# Antibody Fv design against a bacterial HicB family antitoxin

Target, a type II toxin-antitoxin system HicB family antitoxin: MNLIIEIEQEEDGRWIAEVPDIPGALAYGHTREEAIARVKALSLRVIAERMENGEAVPEMNDVFSVTA

Starting Fv, with heavy (H:) and light (L:) chains each numbered sequentially: VH: EVQLVESGAEVKKPGASVKVSCKASGYTFTKYRIHWVRQAPGQRLEWMGWIKPKSGEAKYSQKFQDRVTITRDTSASTAYMELSSLRSEDTAIYYCARGLAVRSKDDDPDDDDSQFYWGQGTLVTVSS VL: QSALTQPASVSGSPGQSITISCTGTSSAGGAYFKVSWFQQHPGKAPKLMLYDASTRASGVSSRFSGSKSGNTASLTISGLQAEDEADYYCSSLLSRDNLVFGGGTKLTVL

Predicted structure:
């Protein structure tokens, strides 16, 4: 599973990063690297919250394997 | 102090167009997006679109994209929203607003950059 | 219809506390969306009260507080006063190009 990060520099000089496949996964940073790191972390928190609430998370279908 | 002052109330007939202006002061106009939001009588706030004033790039909600045009004049620190093909259900108060789309949890609550400022609203009445 | 759901109305007596909820769609993961709260008195423009779910805007009384859990954000007003009677809207960005507002909640102070 590969989540795409879209990133651009805002007119005020801050960077905004977004993961379009995860609604609400948006983060600002003072640097490009900071924005990317923050949106990755936010995306993982959103995914964790969805799993804990019993929601389907198809983005994670291939990440874990269950053994008997 | 940040102020957004909108043009005066308008009365239009169905099929006409209206253009509302929003004059910004108290900050660097090109630094922040300007949003347009309308509110029909007794109804919820409804986002119409935004503009990045420096580049002129605008985006519109899907509901309005065929009829709305958002522009600006950076030398006048003014944004504009034009709505065409007016209908009676377009009767509403039209607000401009300055704000940042997303803020980090690290932002200082007293930082002016963290504030969302509204114009006073422009009543547009569409009647035959 | 709206991606953010609010109760149509809430009420309380002076001095009491009330809470207004704002629930996103289950897939939006409400604990992580950036929620703002606006107060609107009749005939007036909205005023920003809270952003990022819990941060008070400049000049806003500490009687206003916010929290979020799961896909629900909450605005709590303690020590209700008559001037708190207004409409309250939550808003959020679902993407860079998609700002949404909740349907609004009318607060009545009895």
């Amino acid at each position: 599973m590969n989540l795409i990060i879209e990133i651009e520099q805002e007119e005020d000089g801050r960077w905004i990063a977004e993961v379009p496949d995860i609604p609400g996964a948006l983060a600002y940073g003072h640097t490009r690297e900071e924005a990317i790191a923050r949106v990755k972390a936010l995306s993982l928190r959103v995914i964790a919250e969805r799993m804990e609430n019993g929601e389907a998370v198809p983005e994670m279908n291939d990440v874990f394997s269950v053994t008997a | 102090e940040v102020q957004l002052v909108e043009s005066g109330a308008e009365v239009k007939k169905p099929g006409a167009s209206v253009k509302v202006s929003c004059k910004a002061s108290g900050y660097t106009f090109t630094k922040y997006r300007i949003h347009w939001v309308r509110q029909a009588p007794g109804q919820r706030l409804e986002w119409m679109g935004w503009i990045k004033p420096k580049s002129g790039e605008a985006k519109y909600s899907q509901k309005f994209q065929d009829r709305v045009t958002i522009t600006r004049d950076t030398s006048a620190s003014t944004a504009y929203m034009e709505l065409s093909s007016l209908r009676s259900e377009d009767t509403a108060i039209y607000y401009c607003a300055r704000g940042l789309a997303v803020r980090s949890k690290d932002d200082d609550p007293d930082d002016d950059d963290s504030q969302f400022y509204w114009g006073q609203g422009t009543l547009v009445t569409v009647s035959s | 219809q709206s991606a953010l759901t609010q109760p149509a109305s809430v009420s309380g007596s002076p001095g009491q506390s009330i809470t207004i909820s704002c629930t996103g769609t289950s897939s939006a993961g409400g604990a992580y969306f950036k929620v703002s709260w606006f107060q609107q008195h009749p005939g007036k423009a909205p005023k920003l009260m809270l952003y990022d779910a819990s941060t008070r805007a400049s000049g806003v009384s500490s009687r206003f507080s916010g929290s979020k859990s799961g896909n629900t954000a909450s605005l709590t007003i303690s020590g209700l006063q008559a001037e708190d009677e207004a409409d309250y809207y939550c808003s959020s960005l679902l993407s860079r190009d998609n700002l949404v507002f909740g349907g609004g909640t009318k607060l009545t102070v009895l």

All structures and binding effects described here were computed, and none is an experimental finding.

## Step 1: H:L100->P and H:V102->P

According to the structural model, H:L100->P with H:V102->P left binding about where it was. Both positions lay in CDR-H3, where prolines would be expected to restrict the backbone. The Fv had no reliable placement on the target before or after, so there were no contacts to compare. The starting design remained the running best.

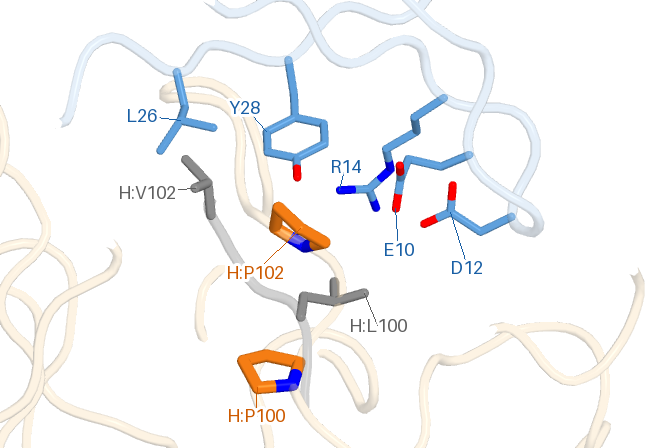
H:L100->P and H:V102->P with target E10, D12, R14, L26 and Y28, showing old side chains in gray, new ones in orange and target residues in blue. These views use one predicted model apiece and draw its polar contacts as dashes; the text goes by what most predictions agree on, which may be fewer bonds.

## Step 2: L:G29->M

Following L:G29->M, the Fv was predicted to bind about as tightly as the running best. The methionine put a flexible, hydrophobic side chain into CDR-L1 where there had been none. It found no consistent partner on the target, and it was not kept.

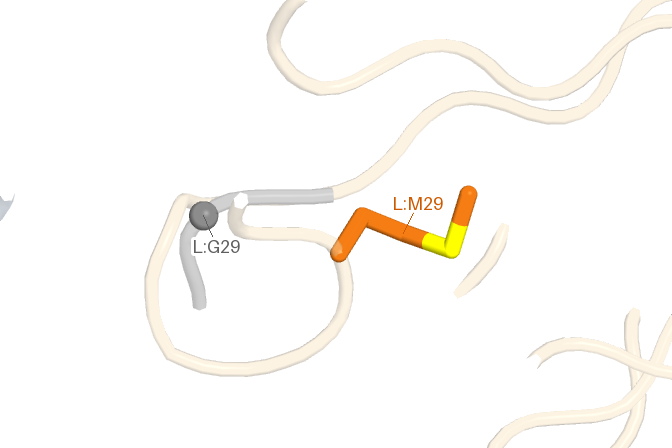
L:G29->M with the old binder superposed on the new pose and no target residue near enough to draw.

## Step 3: L:S95->Y and L:R96->H

Per the model, binding after L:S95->Y and L:R96->H moved downward. The pair added an aromatic ring to CDR-L3 and removed a full positive charge, which may have mattered against so acidic a target. Neither version docked convincingly, so contacts could not test that idea. Both replacements were dropped.

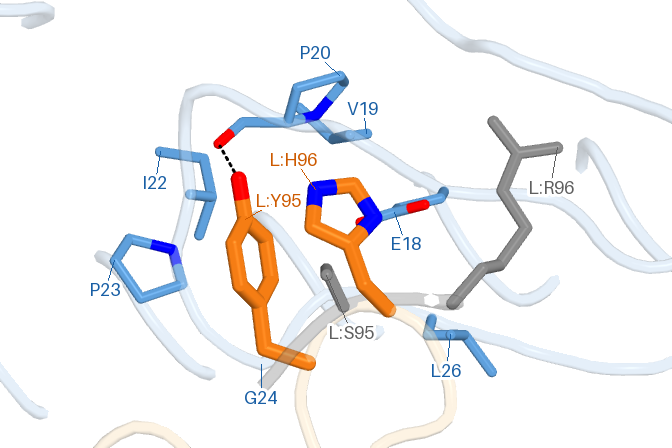
L:S95->Y and L:R96->H with target E18, V19, P20, I22, P23, G24 and L26.

## Step 4: L:A28->L

Versus the running best, the L:A28->L variant was predicted to be a roughly equal binder. Enlarging this CDR-L1 side chain offered more greasy surface, but the placement of the Fv stayed uncertain, and the alanine was retained.

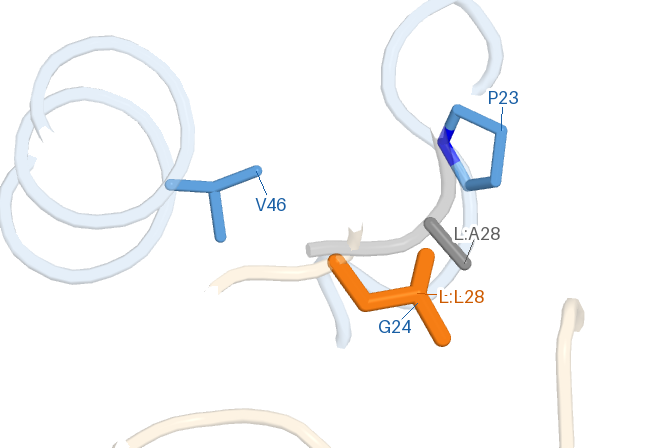
L:A28->L with target P23, G24 and V46.

## Step 5: H:T30->R

According to the structural model, H:T30->R had essentially no effect on binding. An arginine in CDR-H1 could in principle pair with one of the target's many carboxylates, yet no dependable binding mode emerged. The starting design still stood.

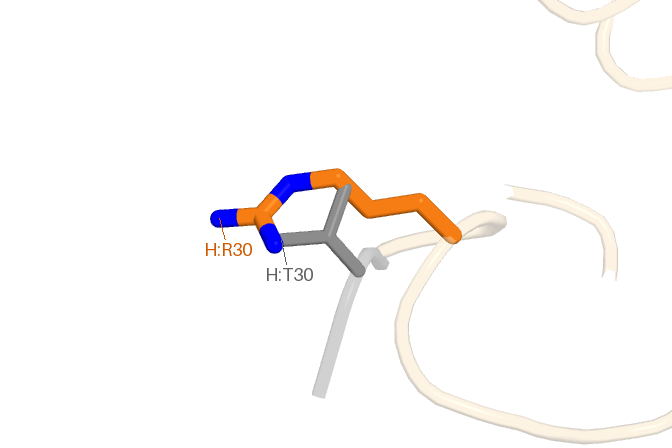
H:T30->R, with no target residue within drawing range.

## Step 6: H:S55->R and L:L94->Y

Following H:S55->R and L:L94->Y, the Fv was expected to bind less tightly. A small hydroxyl side chain in CDR-H2 became long and cationic, while a CDR-L3 leucine became aromatic. With the complex still poorly defined, the decline had no structural explanation and could not be assigned to either replacement. Neither was kept.

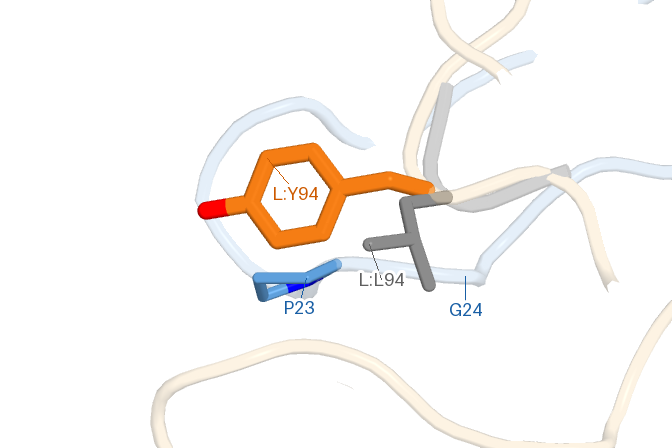
L:L94->Y with target P23 and G24.

## Step 7: H:A101->L and L:G30->A

Per the model, H:A101->L together with L:G30->A moved binding upward. Where the Fv had lacked a credible pose, H:L101 in CDR-H3 now rested against target I16 and made a backbone hydrogen bond to target Y28, both on strands. Leucine could plausibly cover a hydrophobic patch that alanine was too short to reach.

L:A30 in CDR-L1 made no persistent contact, although replacing a glycine might have steadied that loop. The contacts pointed toward the leucine, but neither replacement was tested alone. Both were carried into the new running best.

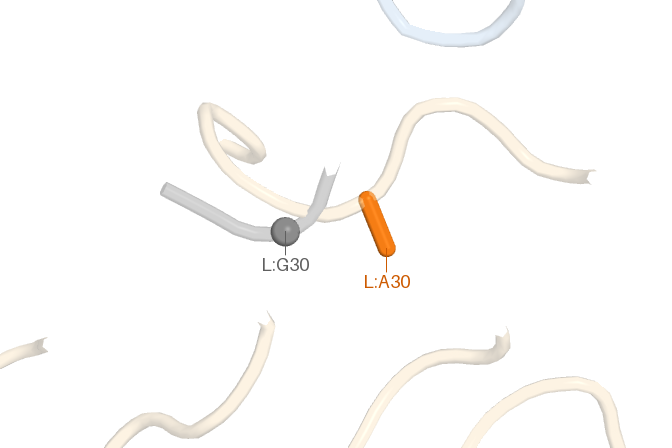
L:G30->A, with no target residue close enough to be shown.

## Step 8: L:F33->Y and L:L93->A

Versus the running best, the variant with L:F33->Y and L:L93->A was predicted to be much the stronger binder. L:F33 in CDR-L1 had made no lasting contact. The tyrosine lay against L42, R45 and V46 on the target's helix and hydrogen-bonded to the backbone of R45 and to E49. Its neighbor L:Y32 also gained a hydrogen bond to target E49.

Tyrosine seemed well suited here, with a ring for the nonpolar face of the helix and a hydroxyl for its polar edge. Position L:93 in CDR-L3 only grazed target G24 and L26 as either leucine or alanine, though trimming it may have let the loops settle closer. The two contributions could not be separated, and both replacements were carried forward.

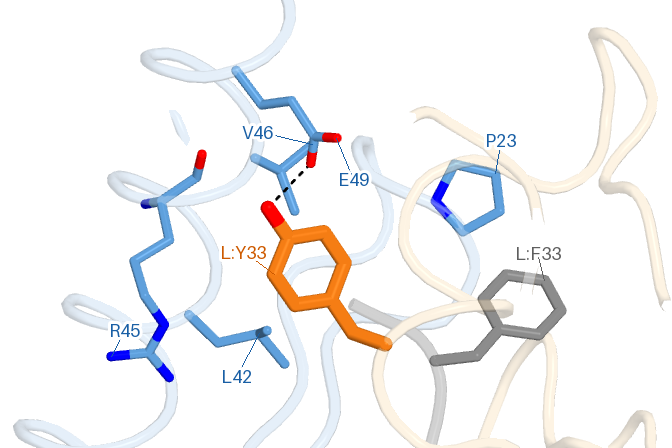
L:F33->Y with target P23, L42, R45, V46 and E49.

## Step 9: L:S27->E

According to the structural model, L:S27->E left binding more or less unaffected. Serine and glutamate alike only brushed target P23 from CDR-L1, so the new charge had no evident partner. Elsewhere, L:A30 came against target A25 and L:R96 against target E18, without a net benefit. The serine stayed.

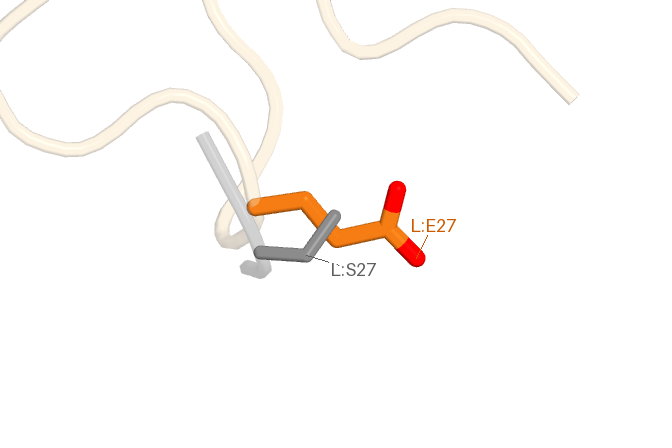
L:S27->E, with no target residue near enough to include.

## Step 10: L:G29->M

Following L:G29->M, the Fv was predicted to bind more tightly. The glycine had made only glancing contact with target P23 and R50, whereas the methionine settled against P23, whose ring offered a good nonpolar surface. Framework residue L:K68 gained a salt bridge to target E49, while L:Y32 lost its hydrogen bond to that glutamate. The added packing of L:A30 and L:R96 seen in step 9 recurred, but it had not been enough there.

This same replacement had made no apparent difference in step 2. The likely distinction was that CDR-L1 now sat against the target, giving the methionine something to reach. The variant became the running best.

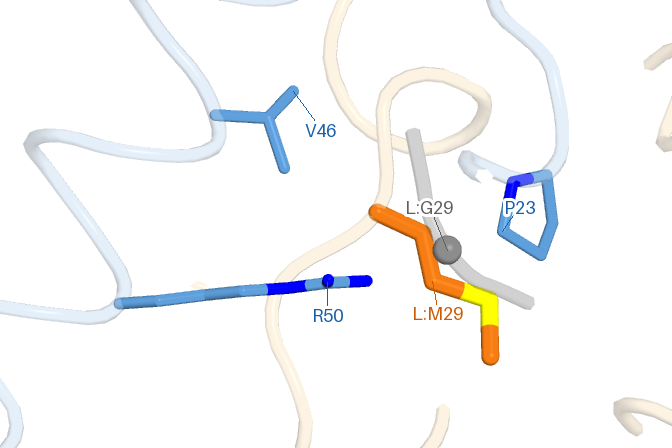
L:G29->M with target P23, V46 and R50.

## Step 11: L:K34->N

Per the model, binding after L:K34->N moved downward. The CDR-L1 lysine had lain against target L42, presumably through its methylene groups. The shorter asparagine gave that up and hydrogen-bonded to the backbone of target L26 instead. A close approach of like charges, between H:D113 and target D12, also disappeared. Neither apparent benefit compensated, which suggested that the lysine's reach, and perhaps its charge, counted for more. It was retained.

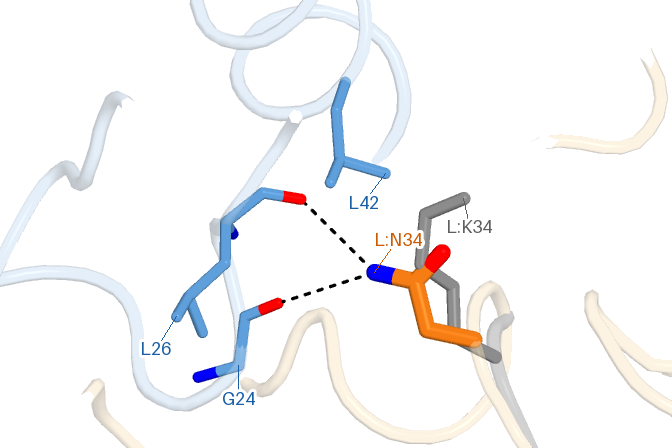
L:K34->N with target G24, L26 and L42.

## Step 12: L:A30->G and L:A93->W

Versus the running best, the variant with L:A30->G and L:A93->W was predicted to be a far weaker binder. By now L:A30 was making a main-chain hydrogen bond with target P23 and nestling against G24, A25 and L42. The glycine held none of these steadily. The tryptophan, for all its size, still only skimmed target G24 and L26.

The damage spread: L:Y33 and L:K68 lost their polar links to target E49, and H:S55 lost a hydrogen bond to target E11, while H:D111 gained a salt bridge to target R14. A looser CDR-L1, crowding by the indole, or both could have shifted the Fv. The pair was discarded.

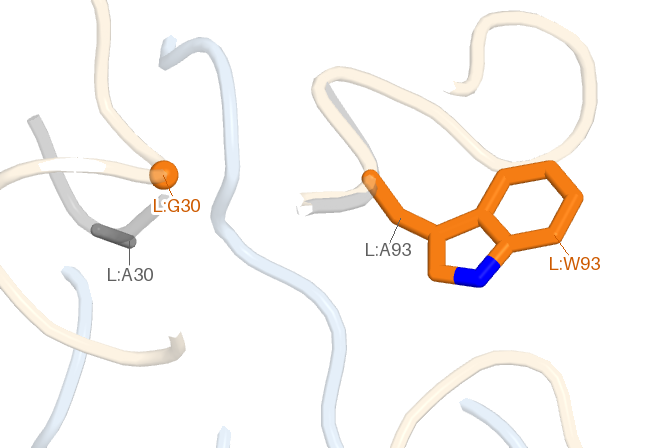
L:A30->G and L:A93->W with the old binder overlaid on the new pose and no target residue close enough to draw.

## Step 13: H:L100->P and H:L101->V

According to the structural model, H:L100->P with H:L101->V decreased binding. H:L100 had spanned target R14 and Y28, but the proline reached only Y28. The valine preserved the backbone hydrogen bond to Y28 and touched target I16, a contact the leucine no longer made in the running best. Farther away, L:Y33 came off target R45, and the salt bridge from L:K68 to target E49 broke.

A shift in CDR-H3 may have tilted the whole Fv, though the responsible replacement was not isolated. That H:L100->P had been part of a neutral pair in step 1 meant little, since there had been no defined interface to disturb. Both leucines stayed.

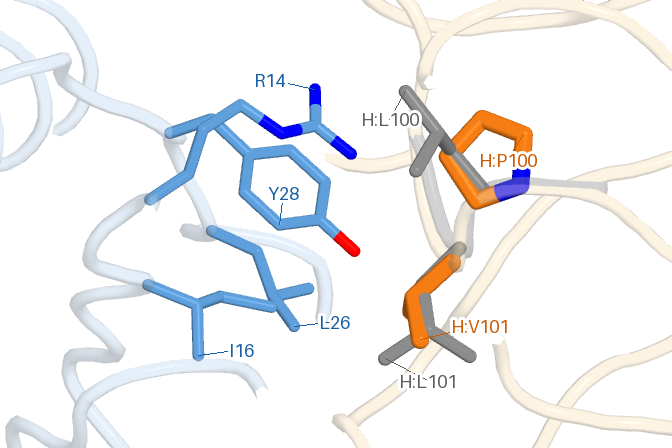
H:L100->P and H:L101->V with target R14, I16, L26 and Y28.

## Step 14: H:K54->S and H:L101->P

Following H:K54->S and H:L101->P, the Fv was expected to bind much less tightly. In CDR-H2, H:K54 had leaned on target E11 and made a backbone hydrogen bond to it. The serine still touched E11 and hydrogen-bonded to it, but the backbone bond was gone, as were the hydrogen bonds from neighboring H:S55 to E11.

H:P101 contacted target Y28 but lost the backbone hydrogen bond that both leucine and valine had made, as might be expected of a residue with no amide hydrogen. H:D113 also lost its salt bridge to target R14. Both heavy-chain loops were disturbed, so either replacement could have contributed, and neither was kept.

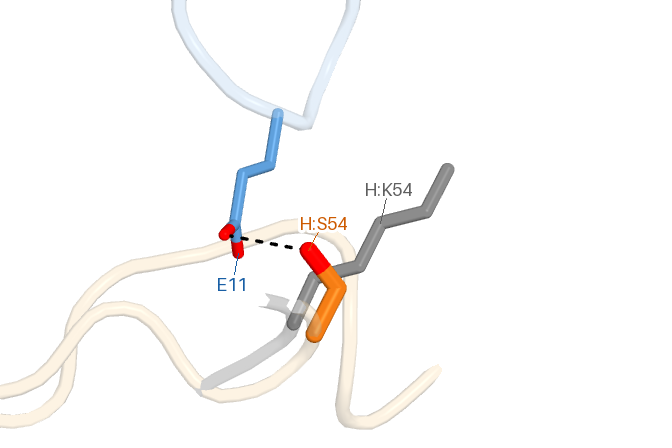
H:K54->S with target E11.

## Step 15: H:L100->I and L:R96->I

Per the model, binding after H:L100->I and L:R96->I moved sharply downward. H:I100 met target R14 and Y28 just as the leucine had. In CDR-L3, L:R96 had formed salt bridges with target E6, E8 and E18 while lying across I16, E18 and L26. The isoleucine kept the packing on I16 and E18 and the backbone hydrogen bond to E18, but lost L26 and all the charge pairing. The salt bridge between H:D113 and target R14 went too.

Leaving that acidic cluster without a counter-charge was the likeliest cause, although an effect of branching at H:100 could not be excluded. The pair was dropped.

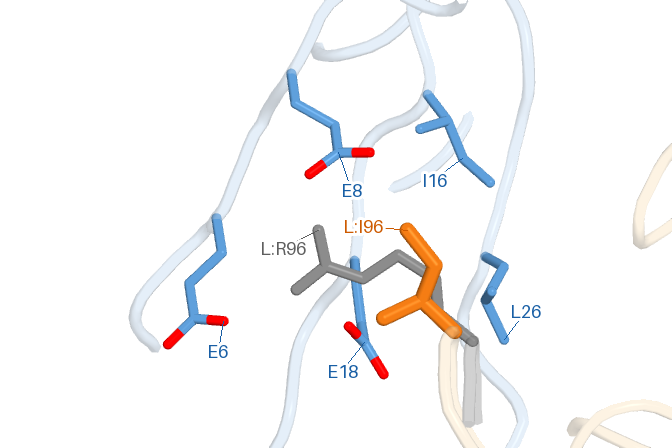
L:R96->I with target E6, E8, I16, E18 and L26.

## The final design and what the target wanted

The best design overall came from step 10 and carried H:A101->L, L:G29->M, L:G30->A, L:F33->Y and L:L93->A. It was predicted to bind far better than the start, with a confidently modelled interface.

Final sequence: VH: EVQLVESGAEVKKPGASVKVSCKASGYTFTKYRIHWVRQAPGQRLEWMGWIKPKSGEAKYSQKFQDRVTITRDTSASTAYMELSSLRSEDTAIYYCARGLLVRSKDDDPDDDDSQFYWGQGTLVTVSS VL: QSALTQPASVSGSPGQSITISCTGTSSAMAAYYKVSWFQQHPGKAPKLMLYDASTRASGVSSRFSGSKSGNTASLTISGLQAEDEADYYCSSALSRDNLVFGGGTKLTVL

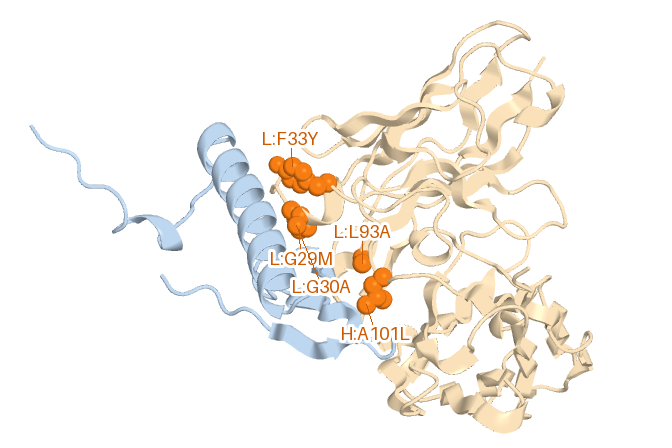
The whole final complex, with the target in pale blue, the binder in pale orange and side chains that differ from the start as orange spheres.

On the target's strands, the predictions favored positive charge beside hydrophobic packing. L:R96 faced target E6, E8 and E18, while H:R33 paired with E8 and E10, and H:K52 with E8. The aliphatic H:L100 and H:V102 covered target Y28, and H:L101 bonded to it through the backbone. At the edges, H:K54 and H:S55 held target E11, and H:D113 paired with target R14.

Along the target's helix and the P23 to A25 loop, the predictions favored a close-fitting CDR-L1. That meant methionine at L:29 against target P23, alanine at L:30 for a snug backbone approach, tyrosine at L:33 across target L42, R45, V46 and E49, and the long lysine at L:34. L:K68 supplied a counter-charge for target E49, and a small residue at L:93 accompanied the best designs.

The predictions disfavored asparagine at L:34 and, with the caveat that these were tested only in pairs, removing the charge at L:96, proline at H:100 or H:101, serine at H:54, glycine at L:30 and tryptophan at L:93. Added hydrophobic bulk appeared to help only where it had a target surface to rest on.